Designing a minibinder for ComFB

The target is the late competence development protein ComFB.

Target sequence: MVTLKNYMEEVVFNLIDSVLNDIDMCKCELCIKDIAALALNSLPPKYIVSEKGELYSKVNSLRSQFEVDVISAITKAAVLVKKTPRHK

Starting binder sequence: NSETIEEEYQRLLIKALKGNIKRAERDFKAAIRRYKRTLANGPGEGGISAEEYKADAEFYKNSIRNRKAEIIKTKNQ

Predicted complex (target, then binder):
Amino acid sequence: MVTLKNYMEEVVFNLIDSVLNDIDMCKCELCIKDIAALALNSLPPKYIVSEKGELYSKVNSLRSQFEVDVISAITKAAVLVKKTPRHK
Amino acid sequence: NSETIEEEYQRLLIKALKGNIKRAERDFKAAIRRYKRTLANGPGEGGISAEEYKADAEFYKNSIRNRKAEIIKTKNQ
């Protein structure tokens, strides 16, 4: 099966729980998705077309380069959502 | 608490980066242990070479360096 994925989604969702662990705010599904949306919209997309069984080694070097940017984007989004949550 | 939004962001960012560094330090130490074990004993069932574990260690070392640099940059803003 051939897939098209934005790698930034994988990185954001891999990091969001650890970043939010130390932030006192609402963590309901809507707030999490609002944070993820704000973070993703502030980051460059990294679309990758892959087939089942393809090696992912080439993305690891890019991951270390983007991890700081992703942590920063999630943190900034969390502060904004914390101030004006859409529901509580 | 009279923190501005920017001050809260900077404080929370430093906290998140410090947590990431601690995780990378653990992973670096694990990679070094696996490197040394593989040099002594050869690859395990997974076939991962000593050179691959050495590359993992270098990756985590670079990650730690980059996160520390971002903390310094954030504190100077």

All structures and binding effects described here are predicted by computer, not measured in an experiment.

Problem: What does Ile5Pro, near the start of the binder's first helix, do to the starting design?

Solution: The candidate ranks about the same. Ile5 rests against the target's Lys83, whereas proline only grazes the target's Val79. Proline often disrupts a helix, but it is probably easier to accommodate in the first turn. The starting design remains the template, the best design so far, on which each new change is made.

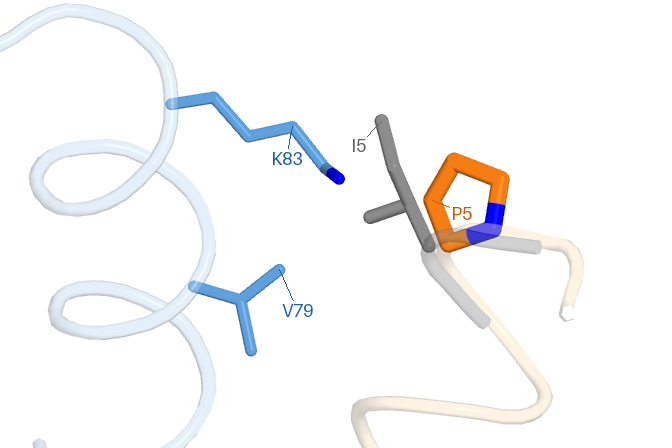
Ile5Pro in close-up, with the old side chain in gray, the new one in orange, and the target's Val79 and Lys83 in blue. The close-ups each come from a single predicted structure, whose polar contacts are dashed; the text counts only contacts that most of the models share.

Problem: How does Leu17Tyr, farther along the first helix, compare with the template?

Solution: It ranks lower. Leu17 lies against the target's Ile71, a natural pairing of two aliphatic side chains. The tyrosine cannot be placed with confidence, so its contacts are unknown. One plausible reading is that a larger, rigid ring with a polar tip fits this spot poorly. Leucine stays.

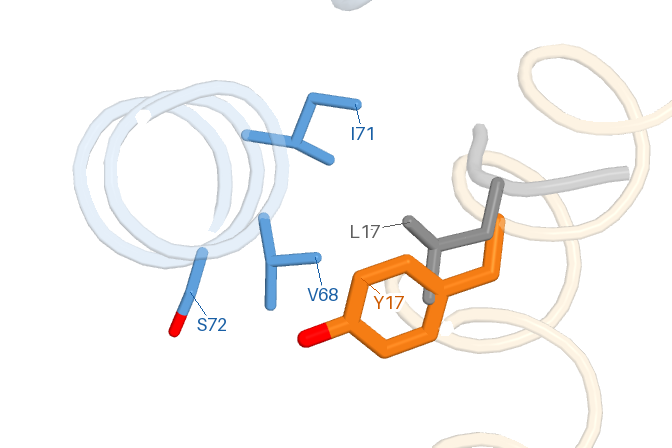
Leu17Tyr beside the target's Val68, Ile71 and Ser72.

Problem: What happens when Tyr9Phe removes a hydroxyl group from the first helix?

Solution: Computed binding holds steady. Phenylalanine leans on the target's Thr75 and Lys76 just as tyrosine does, which suggests that these contacts do not depend on the hydroxyl. The template keeps Tyr9.

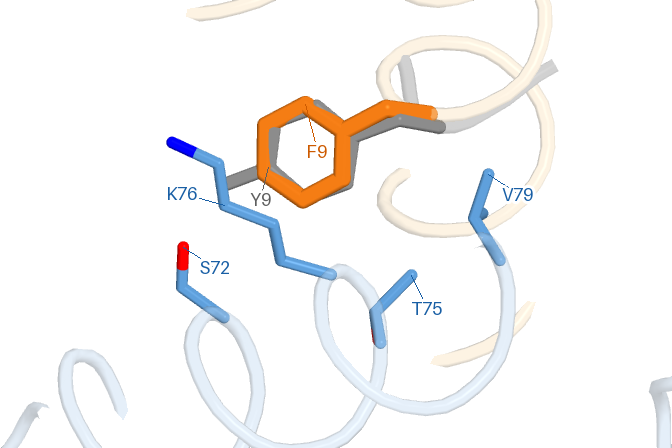
Tyr9Phe with the target's Ser72, Thr75, Lys76 and Val79.

Problem: Where does Glu8Trp land, trading a first-helix acid for a large aromatic side chain?

Solution: It comes out far behind in the prediction. Glu8 forms a salt bridge with the target's Lys82. Tryptophan has no charge to offer that lysine, and its modelled position is uncertain. The lost charge, the added bulk or both could be responsible, and this candidate alone cannot separate them. The change is dropped.

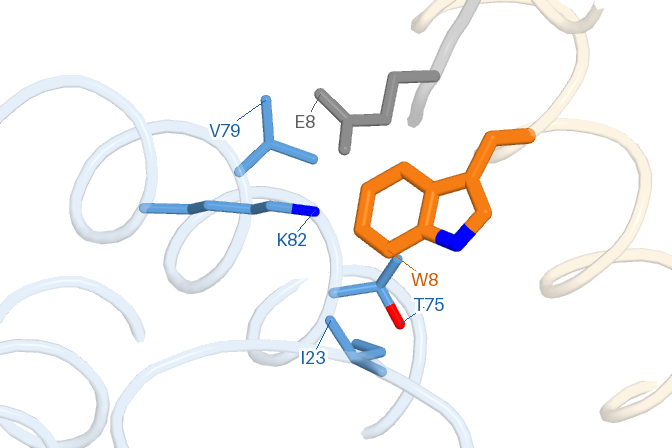
Glu8Trp among the target's Ile23, Thr75, Val79 and Lys82.

Problem: How does the design respond to Tyr9Gln, which replaces the ring with a flexible amide?

Solution: Its rank is essentially unchanged. Tyrosine contacts the target's Thr75 and Lys76, while glutamine hydrogen-bonds to the backbone of Lys76 and sits against that residue and Val79. The binder's Ile5 also picks up a contact with the target's Leu80. The new interactions may simply offset the loss of the ring, and Tyr9 stays.

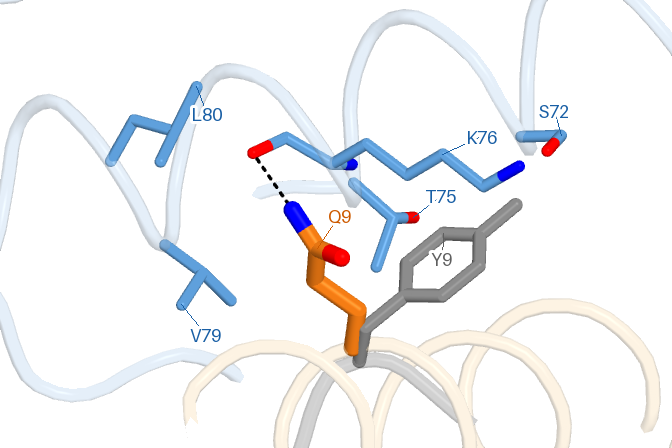
Tyr9Gln near the target's Thr75, Lys76, Val79 and Leu80.

Problem: What is the effect of Asn20Glu, a longer, negatively charged side chain on the first helix?

Solution: Computed binding goes up. Asn20 touches the target's Ile71, and glutamate keeps that contact while adding a hydrogen bond to the target's Ser18. Its extra methylene group probably supplies the reach, and a carboxylate is a good acceptor for a serine hydroxyl. This candidate becomes the template, so Glu20 is carried forward.

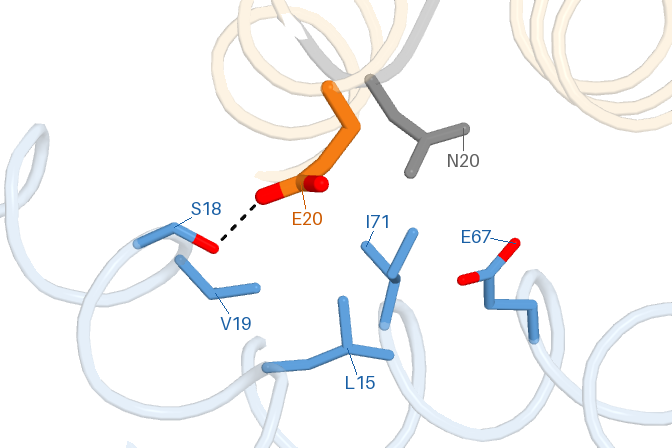
Asn20Glu with the target's Leu15, Ser18, Val19, Glu67 and Ile71.

Problem: What does Glu70Ala do by shortening a side chain on the binder's second helix?

Solution: The candidate comes out level with the new template. Both glutamate and alanine meet the target's Val68. Valine's side chain is nonpolar, so the contact probably relies on carbon near the binder's backbone, which alanine still provides. Glu70 is retained.

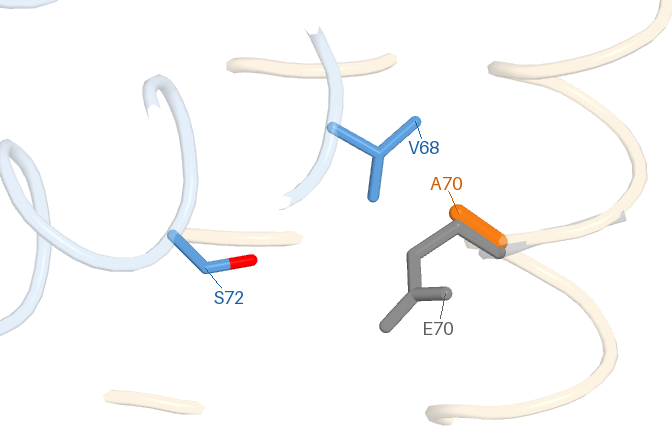
Glu70Ala next to the target's Val68 and Ser72.

Problem: How does Arg23Lys, an exchange of one positive side chain for another on the first helix, affect the prediction?

Solution: It makes no appreciable difference. Arg23 lies against the target's Ser18 and hydrogen-bonds to it. Lysine loses the close packing but preserves the hydrogen bond, so either donor seems to serve. The template keeps its arginine.

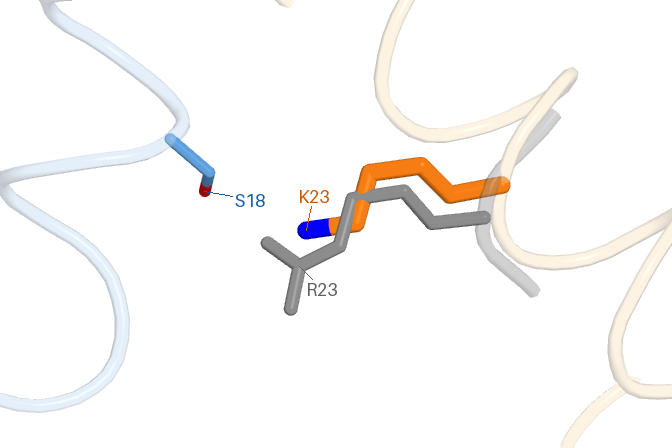
Arg23Lys beside the target's Ser18.

Problem: What follows from Glu52Ser, on the second helix?

Solution: Computed binding stays about where it is. Neither glutamate nor serine makes a lasting contact with the target, which likely explains why the difference in size and charge has so little effect. The change is not kept.

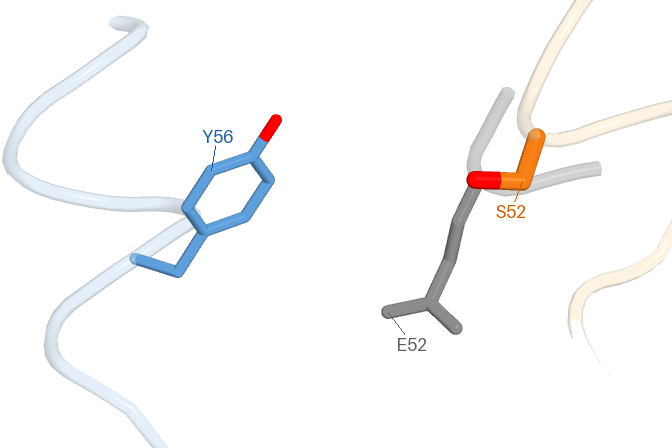
Glu52Ser shown with the target's Tyr56.

Problem: How does Ile5Tyr fare, with an aromatic ring near the start of the first helix?

Solution: It ranks alongside the template. Tyrosine settles against the target's Lys83, as isoleucine does. Either can offer a nonpolar surface to the long carbon chain of a lysine, and the ring finds no additional partner. Ile5 remains.

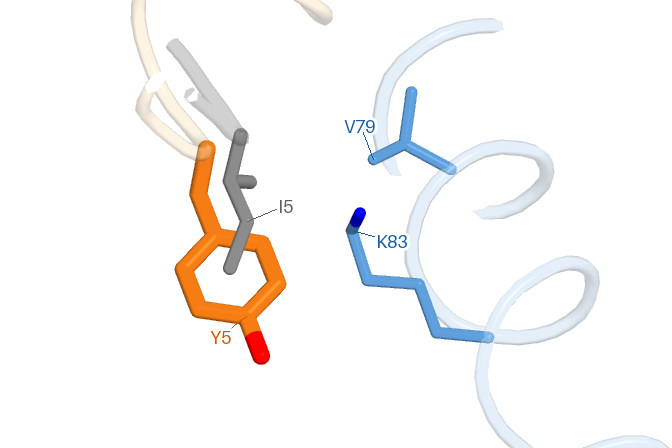
Ile5Tyr with the target's Val79 and Lys83.

Problem: What happens when Asp56Tyr swaps a short acid for a ring on the second helix?

Solution: The prediction is about even. The binder's Asp56 only brushes the target's Asn60, and the tyrosine that replaces it has no consistent contact with the target. There appears to be little to lose here and nothing gained from the extra bulk, so Asp56 stays.

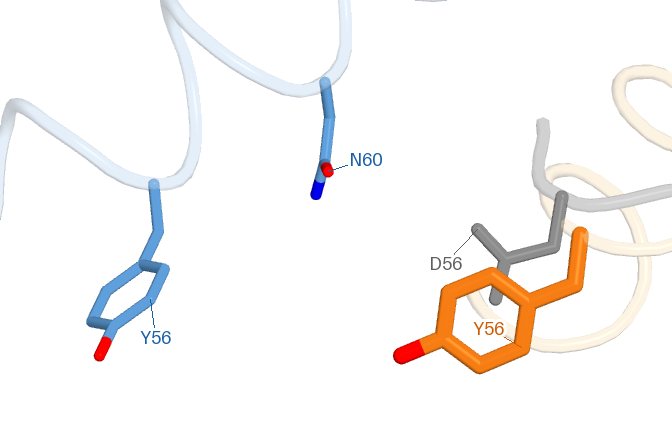
The binder's Asp56Tyr change, drawn with the target's own Tyr56 and Asn60.

Problem: Where does Arg67Tyr rank, with a neutral ring in place of a positive charge on the second helix?

Solution: It ranks far higher. In the template, the binder's Arg67 lies against the target's Glu67 and forms a salt bridge with it. Tyrosine stays in contact with that glutamate, replaces the salt bridge with a hydrogen bond, and also nestles against the target's Val68 and Ile71. The likely advantage is that it suits both parts of a mixed surface, offering a hydroxyl to the acid and a ring to the hydrophobic side chains. An exposed salt bridge competes with water, so giving one up may cost little. The template now carries Glu20 and Tyr67.

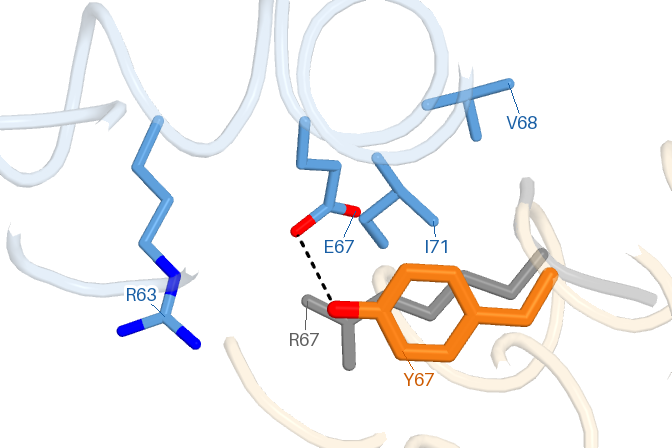
Arg67Tyr among the target's Arg63, Glu67, Val68 and Ile71.

Problem: What does Arg65Lys, nearby on the same helix, do to this template?

Solution: The ranking hardly moves. Neither arginine nor lysine engages the target in a sustained way. Residues two apart point to roughly opposite sides of a helix, so position 65 probably faces away from the surface that Tyr67 meets. Arg65 is kept.

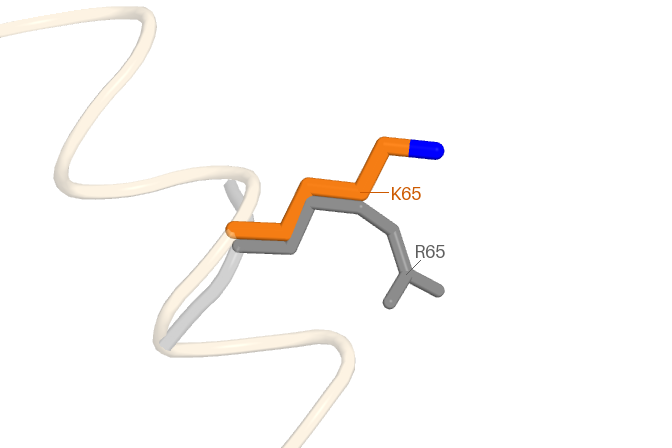
Arg65Lys, with no target residue close enough to be drawn.

Problem: How does Tyr9His, a smaller and more polar ring on the first helix, compare?

Solution: It comes out neither ahead nor behind in the prediction. Histidine preserves tyrosine's contacts with the target's Thr75 and Lys76 and hydrogen-bonds to both the backbone and the side chain of the target's Ser72. The binder's Ile5 also reaches the target's Leu80. The contacts alone do not explain the lack of a gain, though new hydrogen bonds may merely replace ones made with water. Tyr9 stays.

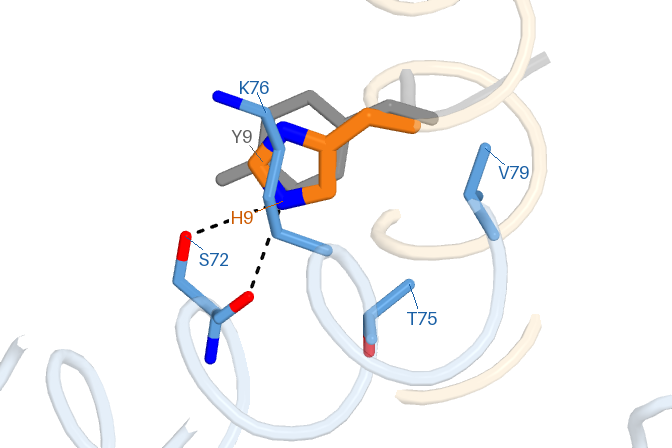
Tyr9His beside the target's Ser72, Thr75, Lys76 and Val79.

Problem: What comes of Ile5Glu, which brings a negative charge to the start of the first helix?

Solution: Computed binding is much the same. The side chain's contact shifts from the target's Lys83 to its Val79. Although glutamate could in principle pair with the lysine, no such salt bridge appears. The template holds on to Ile5.

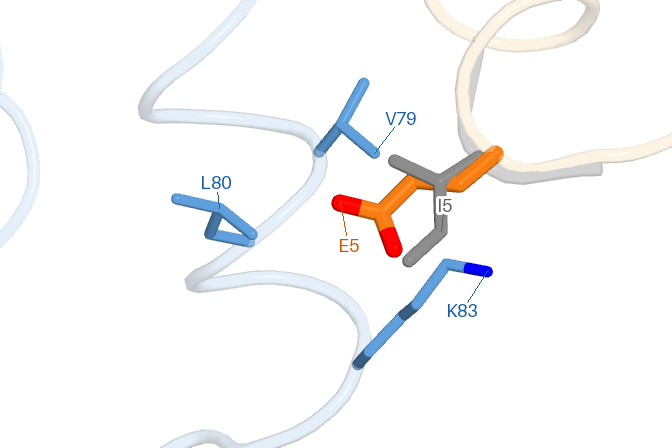
Ile5Glu near the target's Val79, Leu80 and Lys83.

Problem: How does the design respond to Glu8Ser, a small neutral side chain in place of a first-helix acid?

Solution: It ranks about level. In this template, Glu8 touches the target's Val79 and forms salt bridges with its Lys82 and Lys83. Serine retains only the Val79 contact, so the salt bridges appear dispensable. That points to bulk as the likelier trouble with Glu8Trp, although tryptophan was tried on an earlier template. Glu8 remains.

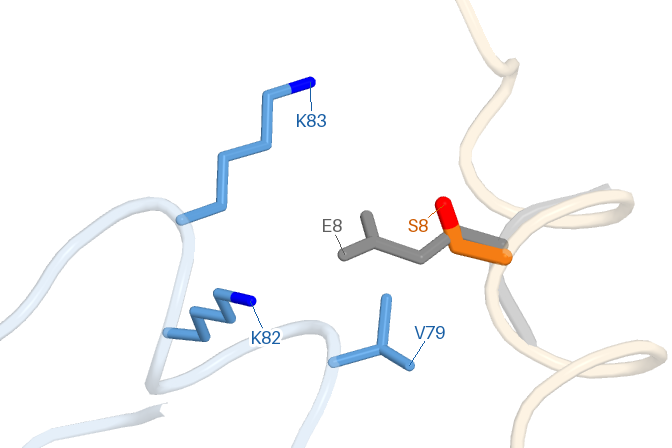
Glu8Ser with the target's Val79, Lys82 and Lys83.

Problem: What does Tyr9Phe do now that the template carries Glu20 and Tyr67?

Solution: Once again, computed binding is essentially unchanged. Phenylalanine keeps tyrosine's contacts with the target's Thr75 and Lys76, and this time it also meets Ser72. The hydroxyl seems unnecessary in either setting, but removing it brings no benefit, and the template is left as it is.

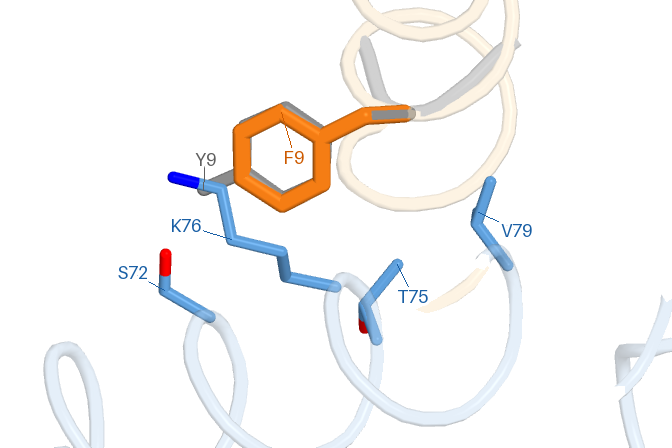
Tyr9Phe shown against the target's Ser72, Thr75, Lys76 and Val79.

The best design overall combines Asn20Glu and Arg67Tyr. It ranks far higher than the starting design, and its interface is predicted with confidence.

Final binder sequence: NSETIEEEYQRLLIKALKGEIKRAERDFKAAIRRYKRTLANGPGEGGISAEEYKADAEFYKNSIRNYKAEIIKTKNQ

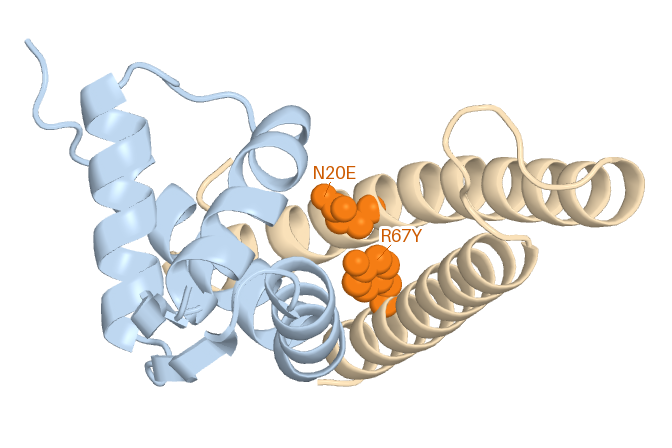
The whole final complex, with the target in pale blue, the binder in pale orange, and the changed side chains, Glu20 and Tyr67, as orange spheres.

For this target, the predictions favor a binder that covers the hydrophobic patch at Val68 and Ile71 while hydrogen-bonding to the polar residues around it. Tyrosine at binder position 67 does both, covering the patch and bonding to the target's Glu67. At position 20, they favor an acceptor long enough to reach the target's Ser18, as glutamate does. Position 17 prefers leucine to tyrosine beside the target's Ile71.

Other binder residues complete the modelled interface. Among them, Leu12 meets the target's Ile23, Leu13 its Ile71, Ser72 and Thr75, and Phe59 its Arg63 and Ser64, while the binder's Lys15, Asn62 and Ser63 supply hydrogen bonds. No candidate varies these, so their importance is untested.

Binder positions 5 and 9 accept quite different side chains, and the changes tried at 23, 52, 56, 65 and 70 are neutral. Position 8 does about as well with serine as with glutamate. What the predictions advise against is tyrosine at position 17 and, above all, tryptophan at position 8: an added aromatic ring is favored only where it finds a surface that matches it.